Designing a nanobody against a DUF6228 family protein

A strand phenylalanine marks the hydrophobic part of this site on the target, a DUF6228 family protein from Variovorax paradoxus. Every structure and binding outcome here is computed, not measured.

Target sequence: MGEFVVTSEREAKLRFHSRRYQRQGSLVSYDVTLEGHRFSATARVGNSELGTSPVVLFNQMVAEPSGWEGEKSWAALDGEMSMAATTDSLGHVNLEVNLDPRDGPPEWYVRLTMVLEVGSLEQLAAKAGAFFGQQEVRP

Starting nanobody: QVQLQESGGGLVQPGGSLRLSCAASGDISGIFEVGWYRQSPGKQRELVATIISDILEIHVYSVKGRFTISRENAKNAWYLQMNSLKPEDTGVYYCHAEDEDDNESWGQGTQVTVSS

The two are predicted to dock like this:
């Protein structure tokens, strides 16, 4: 229920899940999992008041459905996750996703390359908006 | 069996660049992981960078922003572009491959020395 999934044409998945909130209902962090054939990598990503959420990148991509020069990017404030998107002339978006976990000694970082269709971007942006705009439900 | 041959090592000054190449031959079907490891004097062999399923790259943190791994499937080769080299990058670099049955293959190693 509480997840946002981006699926590559190449069978890899980028999953945003496990939102955590402070007492006032503000989103504090979430988990990101990169998964595919024989791999899975998870990092916790902070949602700083001084930073932005991944929805910014998806909205930027939707705003230019004909493609763009160079790359559009987003990064978590502390650098534990980043994304960069480029386009081609065939209606594809190449999304590079980097995880650089900060909840321990720095040992590894990973980069996943994903291919998305431009035609899917409006739905992805809407789903991102719903995931990152959701407030905590209090009992 | 998979045979691996490295090339491109050498002596370079700090801040310099080298490009390592690994050529694979033999029964190369089923290889899903290709990579580079290194062994510094007095230390254990460590992963430098690897590519899994052609879409996931994993790098040891100390080479972030400086090393790039790539694979050229048409030539059955992969490469390590090493930029901004530091003395702590000195060591013997080995190419590595692993297949879907968990069989590993290693090259003989190529020396990289970073010294002023």
């Amino acid at each position: 229920m509480g997840e946002f999934v981006v699926t590559s044409e190449r069978e890899a998945k980028l999953r945003f899940h496990s939102r955590r909130y402070q007492r006032q209902g503000s989103l504090v962090s979430y988990d990101v999992t990169l998964e595919g054939h024989r791999f899975s990598a998870t990092a916790r990503v902070g949602n700083s008041e001084l930073g932005t959420s991944p929805v910014v990148l998806f909205n930027q991509m939707v705003a230019e459905p004909s493609g763009w020069e160079g790359e559009k990017s987003w990064a978590a404030l502390d650098g534990e996750m980043s994304m960069a998107a480029t386009t081609d002339s065939l209606g594809h978006v190449n999304l590079e996703v980097n995880l650089d976990p900060r909840d321990g000694p720095p040992e590894w970082y990973v980069r996943l390359t994903m291919v998305l269709e431009v035609g899917s971007l409006e739905q992805l942006a809407a789903k991102a908006g719903a995931f990152f705009g959701q407030q905590e439900v209090r009992p | 069996q998979v045979q691996l041959q490295e090339s491109g090592g050498g002596l370079v000054q700090p801040g310099g660049s080298l490009r390592l190449s690994c050529a694979a031959s033999g029964d190369i079907s089923g290889i899903f992981e290709v990579g580079w490891y290194r062994q510094s004097p007095g230390k254990q062999r460590e992963l430098v960078a690897t590519i899994i399923s052609d879409i996931l790259e994993i790098h040891v943190y100390s080479v972030k922003g400086r090393f790039t791994i790539s694979r050229e499937n048409a030539k059955n080769a992969w490469y390590l572009q090493m930029n901004s080299l530091k003395p702590e990058d000195t060591g013997v670099y080995y190419c590595h491959a692993e297949d879907e049955d968990d069989n590993e293959s290693w090259g003989q190693g190529t020396q990289v020395t970073v010294s002023s």

Numbering runs sequentially along each chain, without an antibody scheme. In the starting model, nanobody I55, E57, H59 and Y61 form backbone hydrogen bonds with target T113, R111, Y109 and E107, like a strand joining a sheet. CDR2 side chains cover target F39, V110 and L112, while CDR1 and CDR3 meet target R38. This nanobody is the first working design. All substitutions are in the nanobody, and each mutant is made from and compared with the current working design.

1. Problem: What does L56->W in CDR2 do? Solution: Predicted binding is much weaker. Leucine rests against target F39 and L112. Tryptophan also reaches target L34, E35, G36 and V110, but nanobody I55 loses contact with target F39. The large ring may crowd its neighbour, so touching more residues need not mean fitting better.

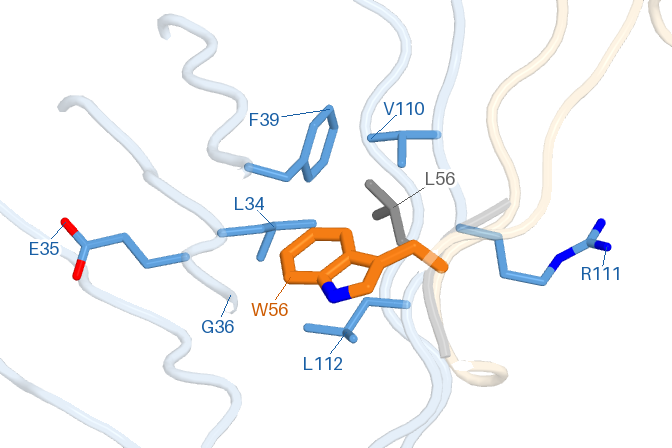
L56->W near target L34, F39 and L112, with the old side chain gray, the new one orange and target residues blue. Dashes in these pictures mark polar contacts in a single prediction; a bond that most other predictions lack is treated as absent in the text.

2. Problem: How does I52->M + I55->D in CDR2 fare? Solution: Predicted binding is about the same. Methionine keeps the contact with target F39. Aspartate gains a salt bridge to target R10 but gives up packing against F39 and L112 and the backbone bond to T113. New polar contacts, including a hydrogen bond from nanobody D54 to target H37, may offset the losses.

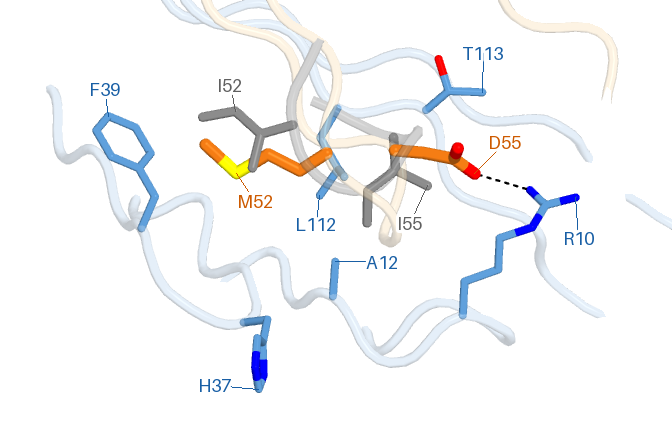
I52->M + I55->D beside target R10, F39 and L112.

3. Problem: What follows from I55->P + D99->S, in CDR2 and CDR3? Solution: The mutant has weaker predicted binding. The nanobody shifts, with proline against target H37, and the backbone bonds to target T113 and R111 disappear. Proline lacks a backbone NH and probably disrupts the strand pairing, although serine also removes a glancing contact with target R38.

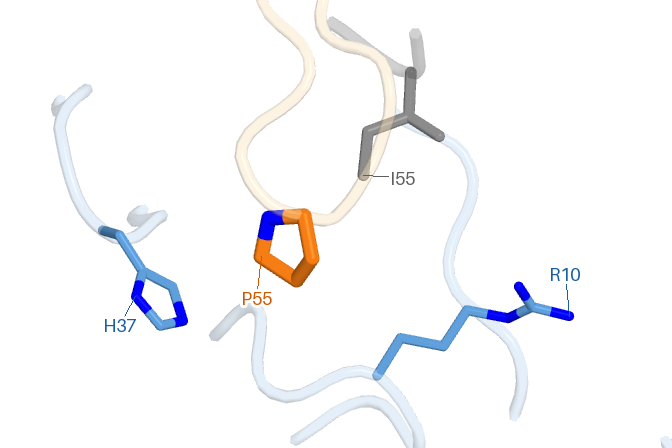
I55->P near target R10 and H37, with the old nanobody laid onto the new pose.

4. Problem: What happens with D54->E + I55->F + L56->Y in CDR2? Solution: Predicted binding is far weaker. No reliable pose emerges, so the new contacts are unknown. Aromatic rings may be too bulky where isoleucine and leucine fit against target F39 and L112, but no single substitution can be blamed.

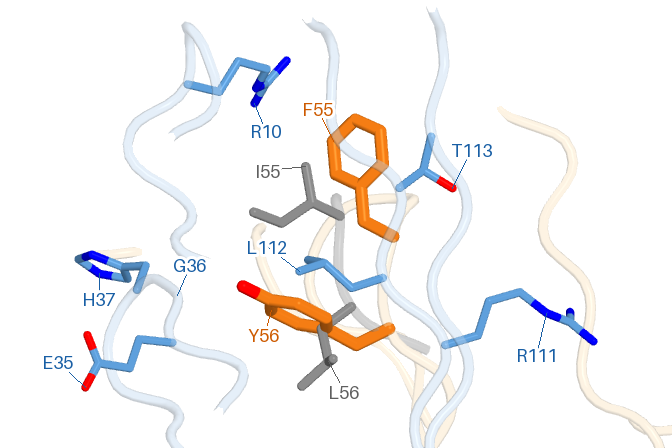
I55->F + L56->Y near target R10, H37 and L112.

5. Problem: How does V34->M + S53->N + I58->L, across CDR1 and CDR2, compare? Solution: Predicted binding is stronger, and this becomes the working design. Where serine only grazes target H37, asparagine packs against it and hydrogen-bonds to its backbone. Leucine keeps target V110 and adds W108. Either improvement in fit could contribute, as could an indirect effect from position 34, which has no lasting target contact before or after.

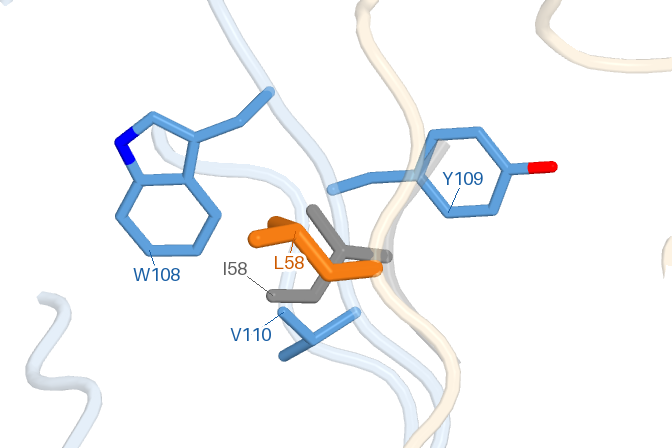
I58->L beside target W108, Y109 and V110.

6. Problem: What is the effect of E100->I in CDR3? Solution: It weakens predicted binding. Isoleucine retains packing against target H37 and the backbone bond to R38, but loses glutamate's hydrogen bond to H37 and salt bridge to R38. This polar target loop appears to prefer a carboxylate.

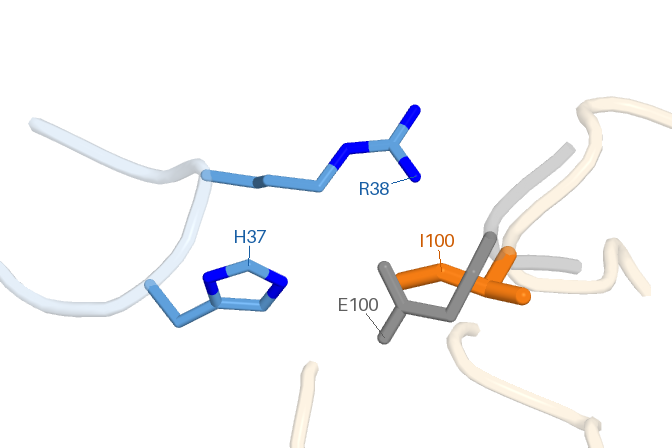
E100->I beside target H37 and R38.

7. Problem: What comes of L56->F + L58->P in CDR2? Solution: Predicted binding becomes much weaker. The leucines cover target F39, W108, V110 and L112, whereas the mutant cannot be placed with confidence. Proline may distort the paired strand, and phenylalanine may add crowding.

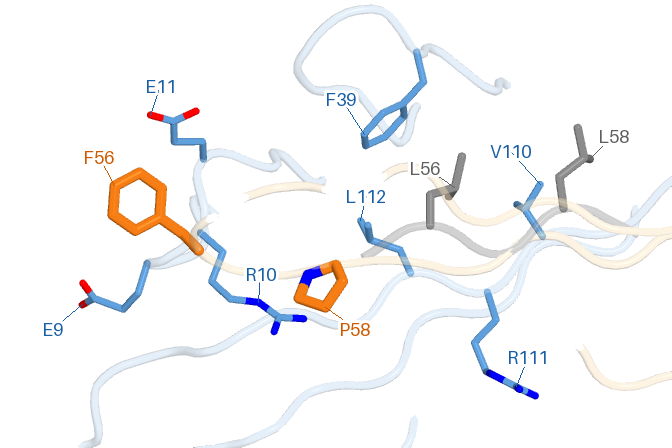
L56->F + L58->P laid onto the earlier pose, near target F39, V110 and L112.

8. Problem: What does H59->M in CDR2 change? Solution: Predicted binding holds roughly level. Like histidine, methionine lies against target Y109 and keeps the backbone bond to it. That bond needs no particular side chain, which may explain the tolerance.

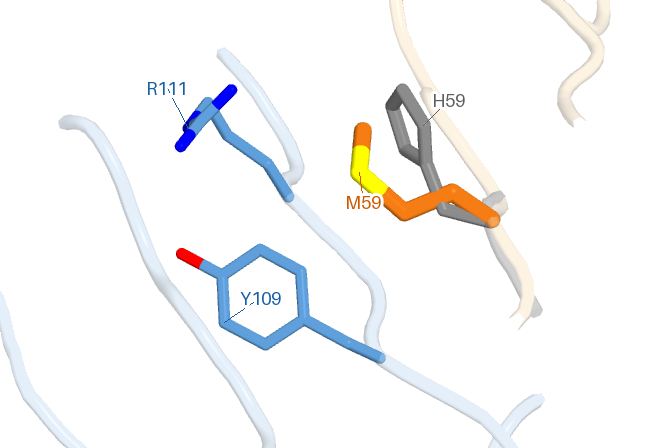
H59->M beside target Y109 and R111.

9. Problem: How does F32->Y + L58->R, in CDR1 and CDR2, perform? Solution: Much weaker binding is predicted. Tyrosine meets target R38 as phenylalanine does. Arginine keeps target V110 but loses W108, and nanobody L56 no longer reaches target V110. A charge probably suits this hydrophobic patch poorly, though tyrosine may share the cost.

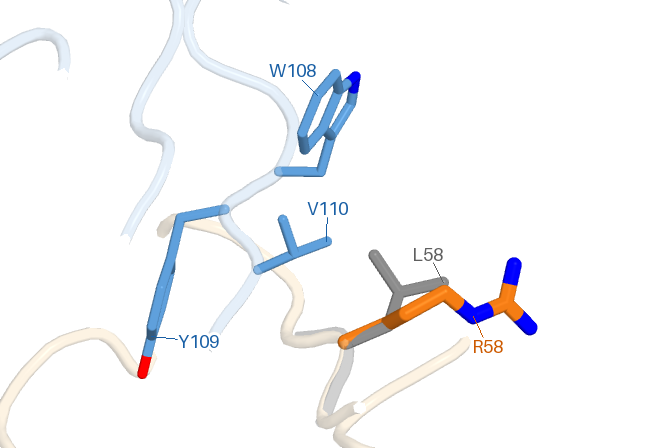
L58->R beside target W108, Y109 and V110.

10. Problem: What about F32->Y + L58->I at the same positions? Solution: Predicted binding is weaker. Tyrosine again contacts target R38, and isoleucine touches target V110 without reaching W108. Because this mutant differs from the previous one only at position 58, its smaller loss suggests that a hydrophobic side chain suits the spot better than arginine.

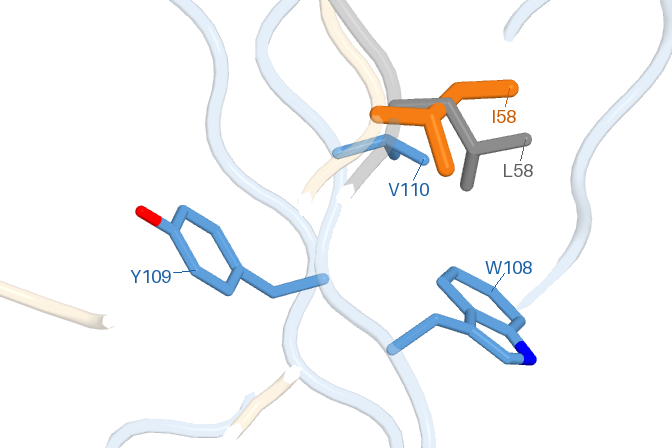
L58->I beside target W108, Y109 and V110.

11. Problem: Where does F32->I + D54->A, in CDR1 and CDR2, lead? Solution: It gives weaker predicted binding. Isoleucine still touches target R38, but offers no flat ring to its guanidinium group. Alanine drops a faint contact with target R10, and nearby CDR2 packing against target R10, W108 and V110 loosens. Either substitution could be responsible.

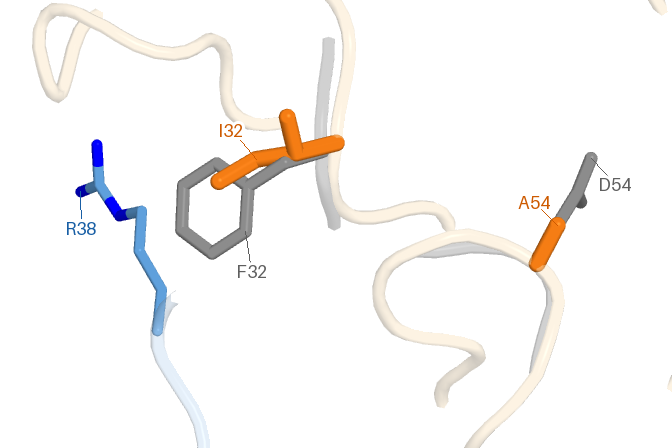
F32->I + D54->A, shown with target R38.

12. Problem: What does F32->W in CDR1 do? Solution: Predicted binding is stronger, and the substitution joins the working design. Both rings lie against target R38, but the broader, electron-rich indole is plausibly a better partner for a cation. Nanobody D54 also gains a salt bridge to target R10, which may contribute.

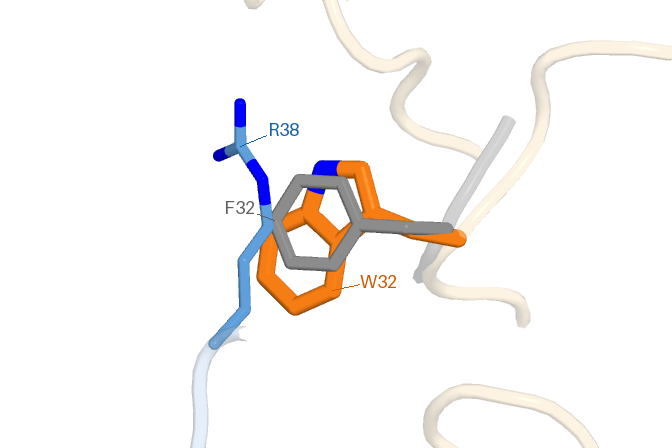
F32->W beside target R38.

13. Problem: How does W32->F + L58->I, in CDR1 and CDR2, fare? Solution: This mutant's predicted binding is far weaker. Phenylalanine keeps target R38, while isoleucine keeps target V110 and loses W108. Mutant 12 already favors tryptophan at position 32, and isoleucine's branching near the backbone may add to the cost.

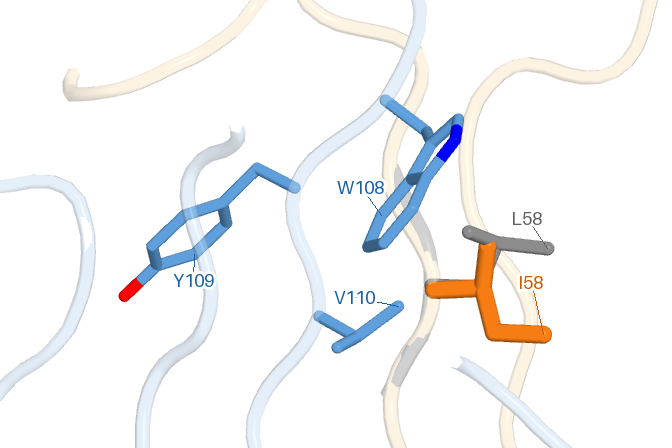
L58->I with target W108, Y109 and V110.

14. Problem: What results from D54->E + L56->P in CDR2? Solution: Predicted binding is much weaker. In the working design, aspartate pairs with target R10 and leucine covers target F39, V110 and L112. The mutant has no dependable pose. Proline within the paired strand is the likelier cause, but it is not tested alone.

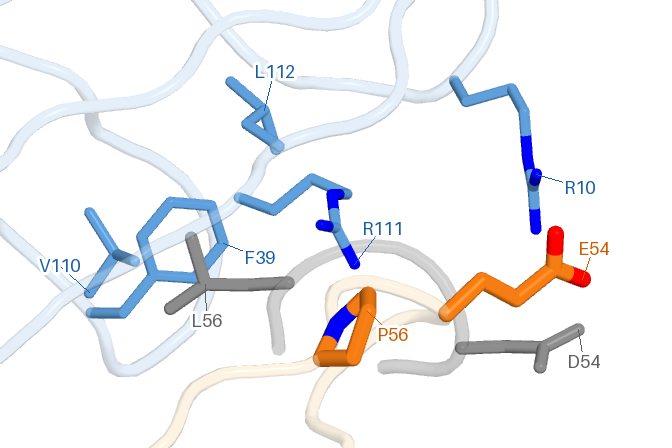
D54->E + L56->P laid onto the earlier pose, near target R10, F39 and L112.

15. Problem: What happens with L56->F + D99->S + E100->T, across CDR2 and CDR3? Solution: Weaker binding is predicted. Phenylalanine extends to target L34, E35 and G36, while nanobody I55 loses target F39, echoing mutant 1. Serine has no stable contact, and threonine gives up glutamate's bonds to target H37 and R38. Crowding and lost negative charge may both matter.

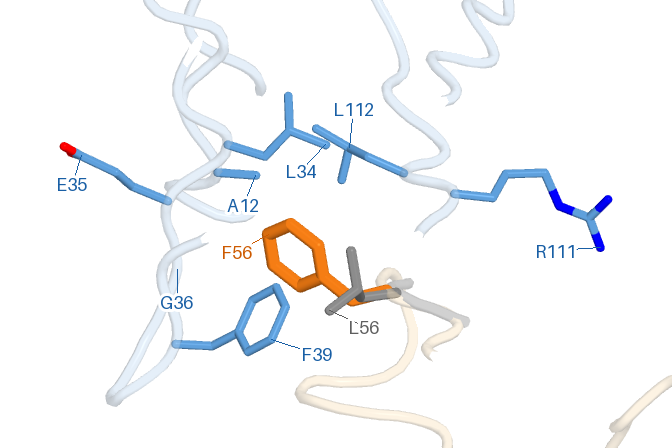
L56->F near target L34, F39 and L112.

16. Problem: How does I28->T + W32->F in CDR1 compare? Solution: Predicted binding is weaker. Neither residue at position 28 holds a target contact, and phenylalanine still meets target R38. The smaller ring is the probable cause, in agreement with mutant 12.

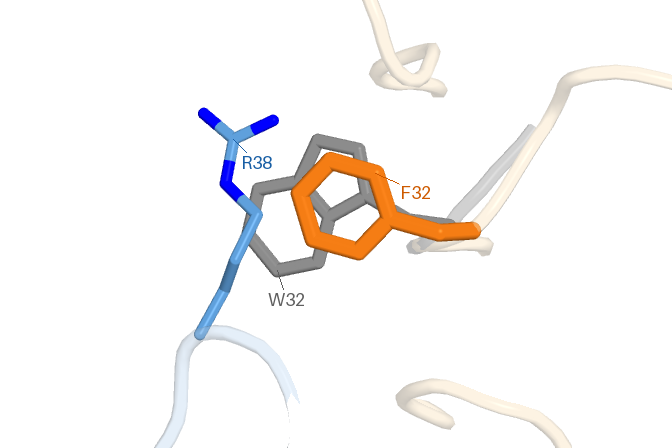
W32->F beside target R38.

17. Problem: What is the effect of E57->L + H59->W in CDR2? Solution: Stronger binding is predicted, so both substitutions enter the working design. The backbone bonds to target R111 and Y109 persist. Leucine gives up glutamate's packing and salt bridge with target R111, while tryptophan lies against both Y109 and R111. The indole's packing may outweigh the lost charge pair, although neither substitution is isolated.

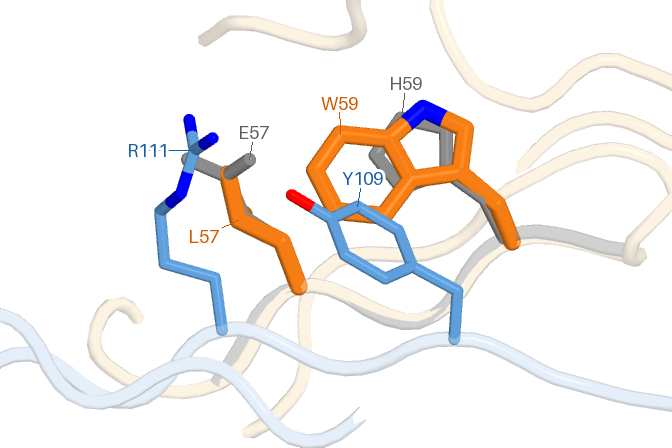
E57->L + H59->W beside target Y109 and R111.

18. Problem: What follows from W32->Q + L56->K, in CDR1 and CDR2? Solution: Predicted binding is far weaker. The pose is too uncertain to read contacts from. Glutamine removes the ring that meets target R38, and lysine would bring a charge to hydrophobic target F39 and L112, so both are plausible causes.

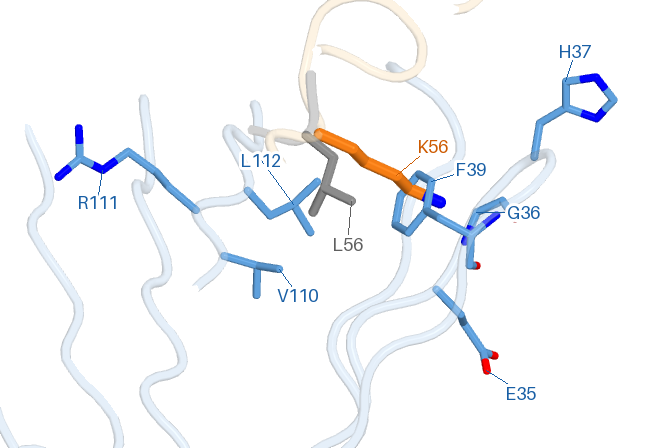
L56->K laid onto the earlier pose, near target F39, V110 and L112.

The best design overall is mutant 17, with much stronger predicted binding than the start and a confidently modelled interface. It carries F32->W + V34->M + S53->N + E57->L + I58->L + H59->W.

Final nanobody: QVQLQESGGGLVQPGGSLRLSCAASGDISGIWEMGWYRQSPGKQRELVATIINDILLLWVYSVKGRFTISRENAKNAWYLQMNSLKPEDTGVYYCHAEDEDDNESWGQGTQVTVSS

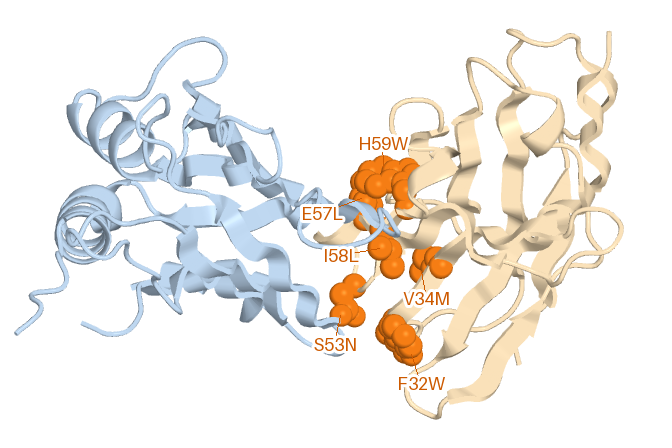
The whole final complex, with the target pale blue, the nanobody pale orange and side chains that differ from the start as orange spheres.

Against this target, the predictions favor a binder whose positions 55, 57, 59 and 61 pair through the backbone with target T113, R111, Y109 and E107. Medium-sized hydrophobic side chains suit the patch formed by target F39, V110 and L112, especially leucine at binder positions 56 and 58. Position 55 appears more flexible, accepting aspartate beside target R10 when methionine occupies position 52.

The predictions also favor broad rings beside the target's arginines: binder W32 against R38, and binder W59, introduced with L57, against Y109 and R111. The target's H37 and R38 take polar partners too, with binder E100 the best supported and N53 and D102 also in contact.

The choices to avoid are proline in the paired strand, aromatic bulk at position 56, positive charge at 56 or 58, and loss of the acid at 100. Apart from L56->W and E100->I, these cautions are inferred from mutants with several substitutions.